Designing a nanobody against an ArsR family regulator

The target is a DNA-binding transcriptional ArsR family regulator from Actinomycetes: MTATDPRLRAMAHPVRLRMLSLMWSAPLSAAELARELDISHALASQHLRKLDTAGFVELVEVRAHRGGRERRYRTVRGTPLSDEQVGTPLVAESLAHNLRERAARRTRATAGVTTDAELWVAPEVWDDVRQRLAALMADLHDAAQVPHAPGTVRVGTTLMAFLLDEPTPAQSSRA

The starting nanobody, numbered sequentially along its chain, is: EVQLVESGGGLVQAGGSLRLSCVASGIDISLDLLAWYRQPPGNERDWVATIFFSYTEYADSVKGRFTVSRDNAKNTLYLQMNSLEPEDTATYYCWDFDFDIWGQGTLVTVSS

Folding the sequences together gives this model.
Amino acid sequence: MTATDPRLRAMAHPVRLRMLSLMWSAPLSAAELARELDISHALASQHLRKLDTAGFVELVEVRAHRGGRERRYRTVRGTPLSDEQVGTPLVAESLAHNLRERAARRTRATAGVTTDAELWVAPEVWDDVRQRLAALMADLHDAAQVPHAPGTVRVGTTLMAFLLDEPTPAQSSRA
Amino acid sequence: EVQLVESGGGLVQAGGSLRLSCVASGIDISLDLLAWYRQPPGNERDWVATIFFSYTEYADSVKGRFTVSRDNAKNTLYLQMNSLEPEDTATYYCWDFDFDIWGQGTLVTVSS
Repeated sequence: MTATDPRLRAMAHPVRLRMLSLMWSAPLSAAELARELDISHALASQHLRKLDTAGFVELVEVRAHRGGRERRYRTVRGTPLSDEQVGTPLVAESLAHNLRERAARRTRATAGVTTDAELWVAPEVWDDVRQRLAALMADLHDAAQVPHAPGTVRVGTTLMAFLLDEPTPAQSSRA
Repeated sequence: EVQLVESGGGLVQAGGSLRLSCVASGIDISLDLLAWYRQPPGNERDWVATIFFSYTEYADSVKGRFTVSRDNAKNTLYLQMNSLEPEDTATYYCWDFDFDIWGQGTLVTVSS
């Protein structure tokens, strides 16, 4: 079995990654996630249970609501997986899917950043760039407001940056 | 009403080939991690192959002989089994990791 860590397997799904992003700045219910992602409530609940069992989200509120109780969840800070664990092929496949789908929804005629590179740099240059990229993404996450907050724009980002193995064509170039 | 239904099993001579199908209903499996398992008679269920988008992985015992694939338009998972050996005799099951559901299985018997 390719995904031996149950937590990694729970994270490695395009819909679940989007749910984690949506629940980052505000708690959301399964119903809210279903509407935002345009999926059934049953499907959203199933994905949310998978994330909850794996420890990626936490229950933060139970509200009385017309028709019952509404559970609201938030993405856990301080990810329980190391960067090395997240860089597996399963997560990469999920990110690639989400990148393609987000690109199809890009707002035309607006500023953005597009880059694709395979570069040779000194190790200390890479260490510095890696840390600055991590800090920049953390700043973006810290600035995020509740979904659809007035005066905000919806930003899609997908980022992986990492060292590559020794340059052999069989390892480096085939998808 | 969610189901996975395997088919395509049967009796085949060593060296032969079979293609198994697993049709999903009640769920859309197109974004899911899917796997084949097999249970030899009197033994535990063993992992055979996994597929997730373009990523595939195989158990060492079947590598090079079996190929997992999917057809999302038909909501179907496949296992192409070539160069079959008597040790491949088992009930074969498909599994959807994301919903933790199993099919009922299809029996493959490989005679020597």

Every structure and every effect on binding described here is a computational prediction rather than a measurement.

Is the design with S54T in CDR2 and F97L and F99L in CDR3 predicted to outperform the starting nanobody?

Result: Yes, and it becomes the running best. T54 keeps serine's hydrogen bond to target E93 and adds a backbone one. F97 lay against target R9 and K50, with a backbone hydrogen bond to K50, whereas L97 rests on M1 and R9. L99 trades packing on target L43 and Q46 for a backbone hydrogen bond to Q46. The gain cannot be assigned to any single replacement.

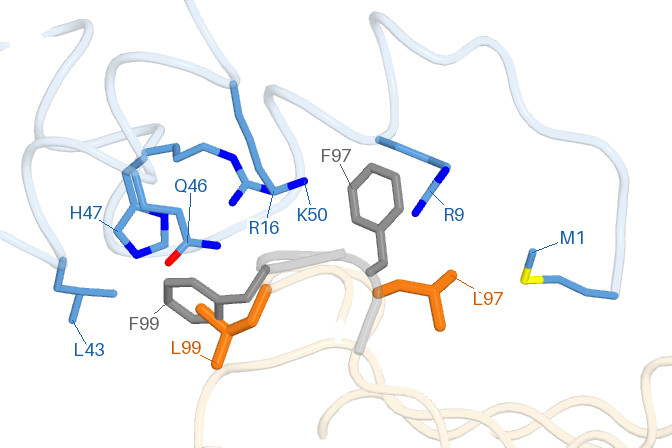
F97L and F99L near target R9, L43, Q46 and K50, with old side chains gray, new ones orange and target residues blue. These views use one predicted model apiece and draw its polar contacts as dashes; a bond that most other predictions lack is treated as absent in the text.

Is the T54F version expected to be a better binder than the running best?

Result: No, it is far poorer. Phenylalanine only grazes target E93, where threonine made hydrogen bonds, and binder Y55 also loses its packing on E93. A bulky ring with no hydroxyl seems a poor partner for this carboxylate.

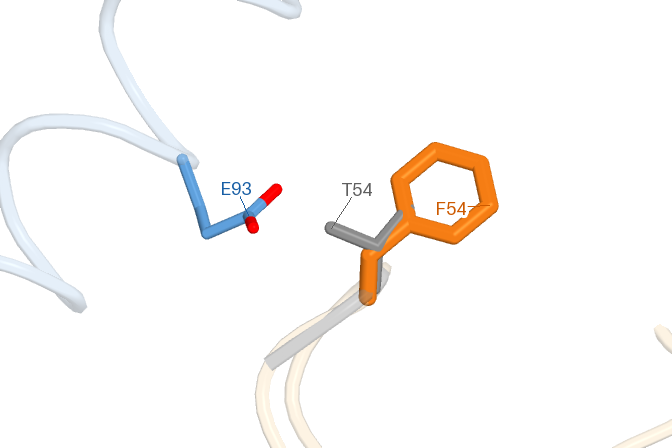
T54F beside target E93.

How does T54S change predicted affinity?

Result: It probably leaves it about unchanged, so T54 stays. Serine lacks the backbone hydrogen bond to target E93 but keeps the side-chain one. A small hydroxyl residue appears sufficient, which suggests that the first design's gain came mainly from CDR3.

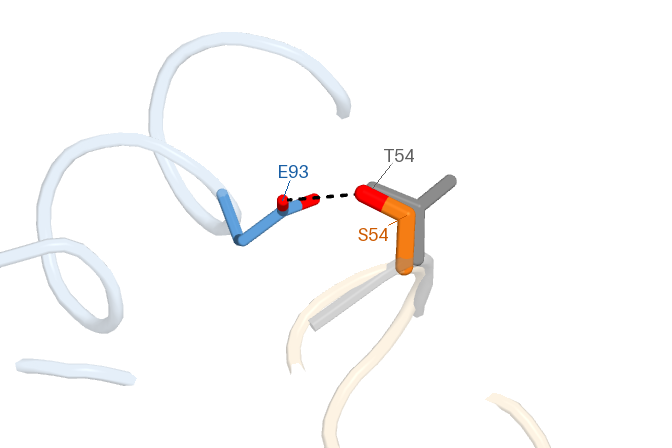
T54S beside target E93.

What happens to binding when the nanobody carries D32V in CDR1 with F52Y and E57G in CDR2?

Result: Predicted binding deteriorates sharply. V32 cannot make aspartate's hydrogen bond to target H13, and G57 gives up the one to the backbone of target T2. Y52 keeps phenylalanine's packing on target L90 and E93 and adds hydrogen bonds to S94 and the backbone of A12 and H13. However, binder L31 loses its backbone hydrogen bond to H13, and D98 its packing there. Disruption around H13 may outweigh the new bonds, though no replacement is isolated.

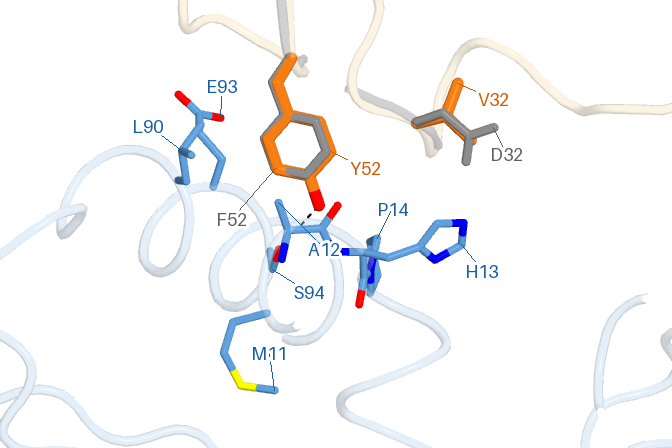
F52Y and D32V near target A12, H13, L90, E93 and S94.

Does the CDR3 variant D98Y outperform the running best in the prediction?

Result: No, it underperforms badly. D98 packs on target H13 and forms a salt bridge with R16. Tyrosine touches R9, H13 and R16 and makes hydrogen bonds involving backbone atoms, but it is uncharged. The added contacts apparently cannot make up for the salt bridge.

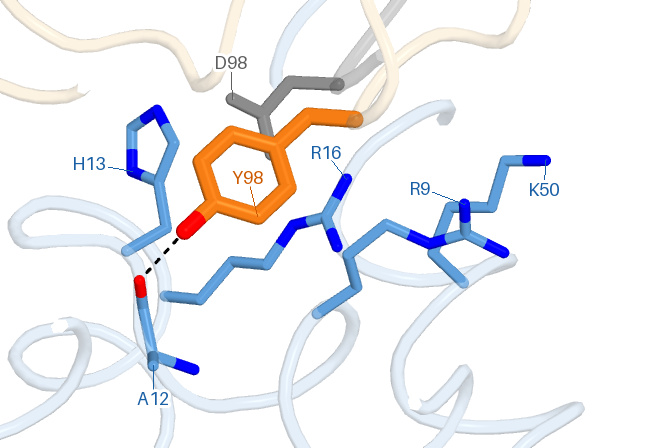
D98Y among target R9, A12, H13 and R16.

Is the version with D32N, T54S and L99N a better predicted binder than the running best?

Result: No, it is poorer. N32 and S54 preserve hydrogen bonds to target H13 and E93, respectively. N99 bonds to target K50, whereas the L99 backbone bonded to Q46. Nearby, binder L97 stops packing on target R9, and D98 on H13. Since T54S alone made little difference, the cost probably involves one or both asparagines.

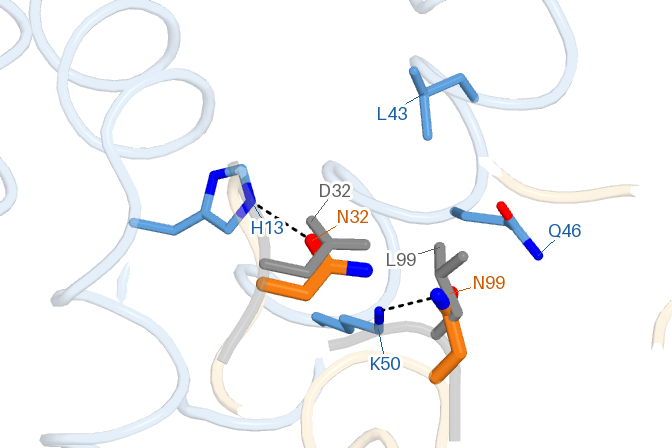
L99N and D32N near target H13, Q46 and K50.

How does F52I affect predicted affinity?

Result: It probably lowers it greatly. F52 lies against target L90 and E93, but the isoleucine variant cannot be placed on the target with confidence, so its contacts are unknown. Hydrophobicity alone seems insufficient, and the shape of the flat ring may matter.

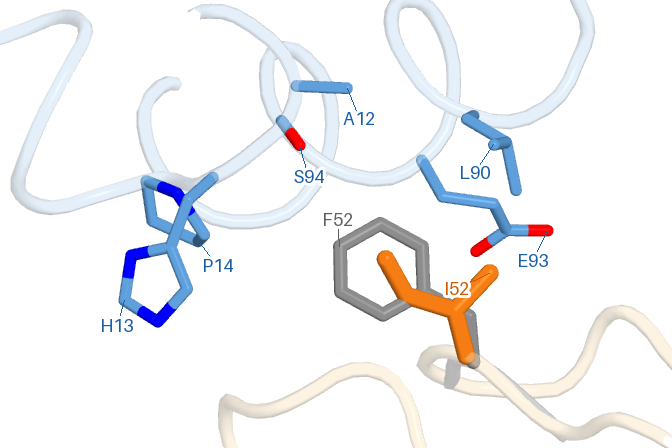
F52I, laid onto the earlier design's pose, near target A12, H13, L90 and E93.

What happens to binding with L31T in CDR1?

Result: It is predicted to deteriorate steeply. The backbone hydrogen bond to target H13 survives, but leucine's packing on H13 and H97 gives way to contact with P14. Threonine is shorter and more polar, and probably cannot span the two histidines.

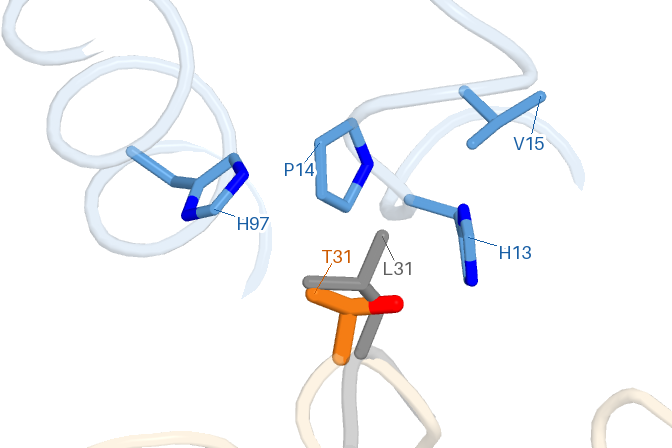
L31T near target H13, P14 and H97.

Is the design combining L31F with T50A and F52M in CDR2 expected to outperform the running best?

Result: No, it falls far behind. F31 packs on target P14 and H97 but loses leucine's packing and backbone hydrogen bond at H13. M52 retains contact with target L90 but not E93. Binder position 50 only brushes target M1 before and after. Positions 31 and 52 are the likelier causes, although their effects cannot be separated.

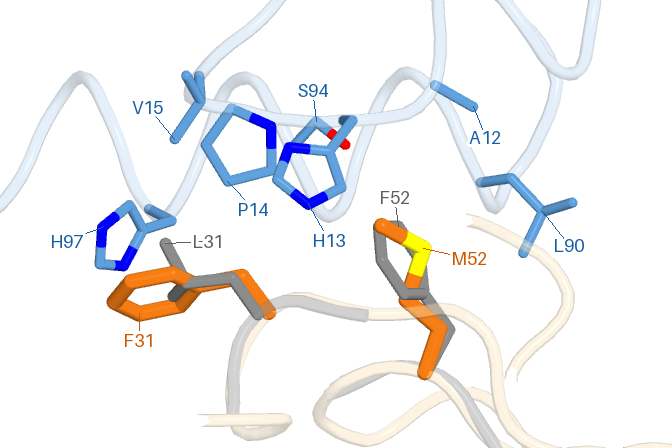
F52M and L31F near target H13, P14, L90 and H97.

Is the CDR2 variant F53D predicted to be a better binder than the running best?

Result: No, it is much poorer. F53 covers target P14, E93 and H97, and with aspartate the modelled complex has no reliable arrangement. Removing a broad nonpolar surface and putting a negative charge near E93 could both contribute.

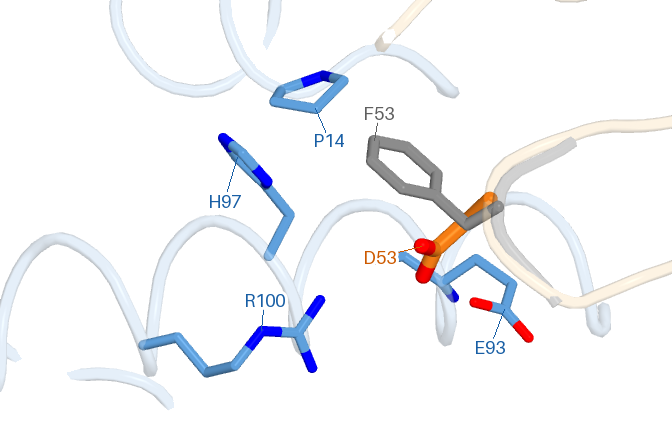
F53D, laid onto the earlier design's pose, near target P14, E93 and H97.

How does L97E change predicted affinity?

Result: It probably raises it, and this design becomes the running best. Where leucine packed on target M1 and R9, glutamate forms a salt bridge with R9 and a backbone hydrogen bond to K50. Binder L99 loses its bond to target Q46, but binder D100 gains one, along with a salt bridge to K50. An acidic CDR3 appears to complement this basic patch.

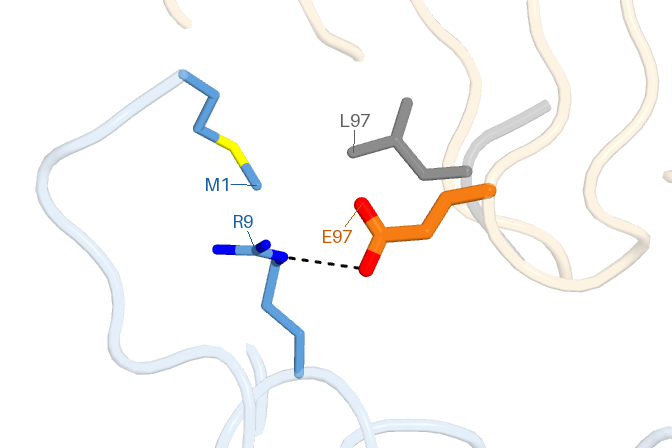
L97E beside target M1 and R9.

What happens to binding when the nanobody carries F52H?

Result: Predicted binding deteriorates greatly. Histidine keeps contact with target L90, packs on A12, and hydrogen bonds to S94 and the A12 backbone. It loses phenylalanine's packing on E93, and binder D100 loses its bonds to target Q46 and K50. As in the design containing Y52, extra polar contacts here come with losses elsewhere, perhaps because the nanobody shifts.

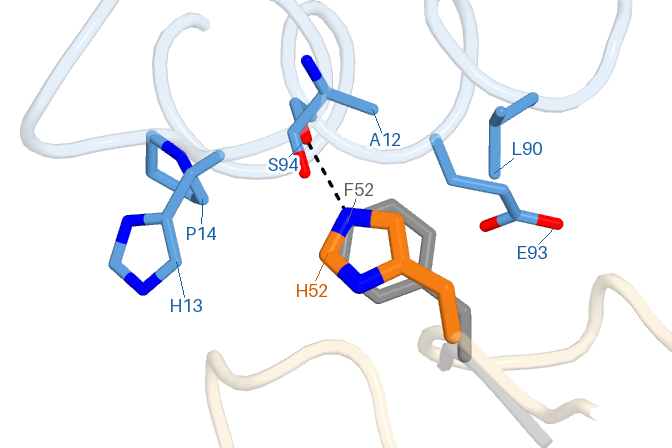
F52H near target A12, L90, E93 and S94.

Does the design with D32P, F53L and E57D outperform the running best in the prediction?

Result: No, it underperforms. L53 touches the same target residues as F53, and position 57 makes little contact either way. P32 loses the hydrogen bond to target H13, as does the neighboring L31 backbone. Binder F52 and D98 pick up contacts with H13, but D100 lets go of Q46 and K50. Proline may distort CDR1, though it is not tested alone.

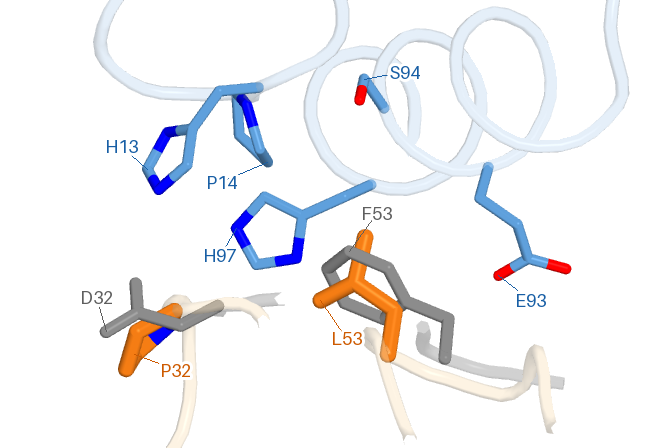
F53L and D32P near target H13, P14, E93 and H97.

Is the D32N version expected to be a better binder than the running best?

Result: No, they are on par, and D32 stays. Asparagine keeps the hydrogen bond to target H13, so the charge seems dispensable. Binder D98 gains a salt bridge with target R9, and L99 takes over from D100 in bonding to Q46. This points toward L99N as the liability in the earlier design with both asparagines, although that design lacked E97.

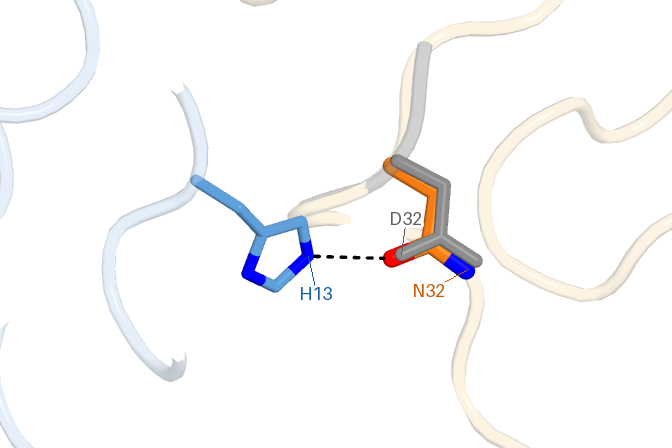
D32N beside target H13.

How does D98Y change predicted affinity now that E97 is present?

Result: It probably lowers it greatly again. Tyrosine packs on target H13, V15, L43 and H47 but gives up the salt bridge with R16. Binder E97 switches from target R9 to R16 and K50, while D100 loses its bonds to Q46 and K50. A neighboring acid apparently cannot stand in for D98.

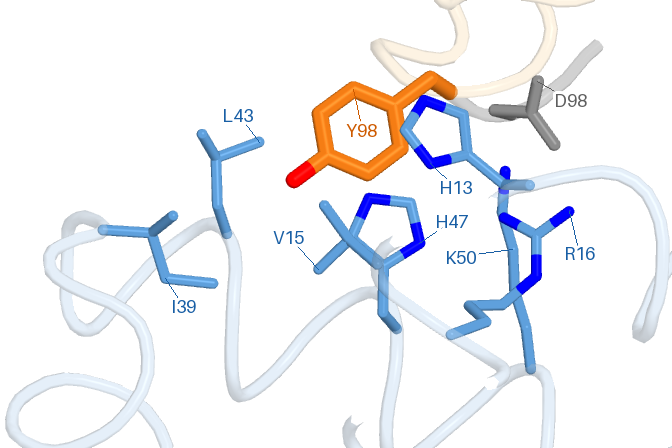
D98Y among target H13, V15, R16, L43 and H47.

The best design overall carries S54T, F97E and F99L. It has a confidently modelled interface and is predicted to bind far better than the starting nanobody: EVQLVESGGGLVQAGGSLRLSCVASGIDISLDLLAWYRQPPGNERDWVATIFFTYTEYADSVKGRFTVSRDNAKNTLYLQMNSLEPEDTATYYCWDEDLDIWGQGTLVTVSS

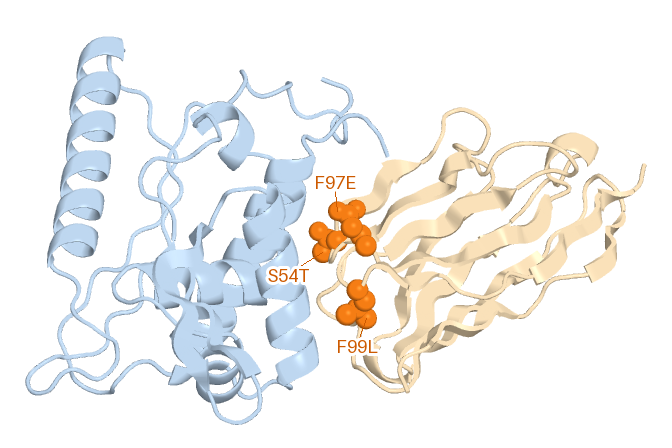
The final complex, with the target pale blue, the binder pale orange and side chains that differ from the start as orange spheres.

Against this target, the predictions favor an acidic CDR3, with E97 paired to target R9, D98 to R16, and D100 to K50 and Q46. In CDR1 they favor L31 across target H13 and H97, with aspartate or asparagine at 32 to hydrogen bond to H13. In CDR2 they favor F52 against target L90 and E93, F53 over P14, E93 and H97, and threonine or serine at 54 to bond to E93. Binder L33 and Y55 also pack on target L90, but neither is varied.

The predictions argue against threonine at binder position 31, isoleucine or histidine at 52, aspartate at 53, phenylalanine at 54 and tyrosine at 98. Other replacements at 31 and 52, valine or proline at 32, and asparagine at 99 are suspect only from combined changes. Above all, the predictions favor keeping the salt bridges and the grip on target H13 over adding contacts at their expense.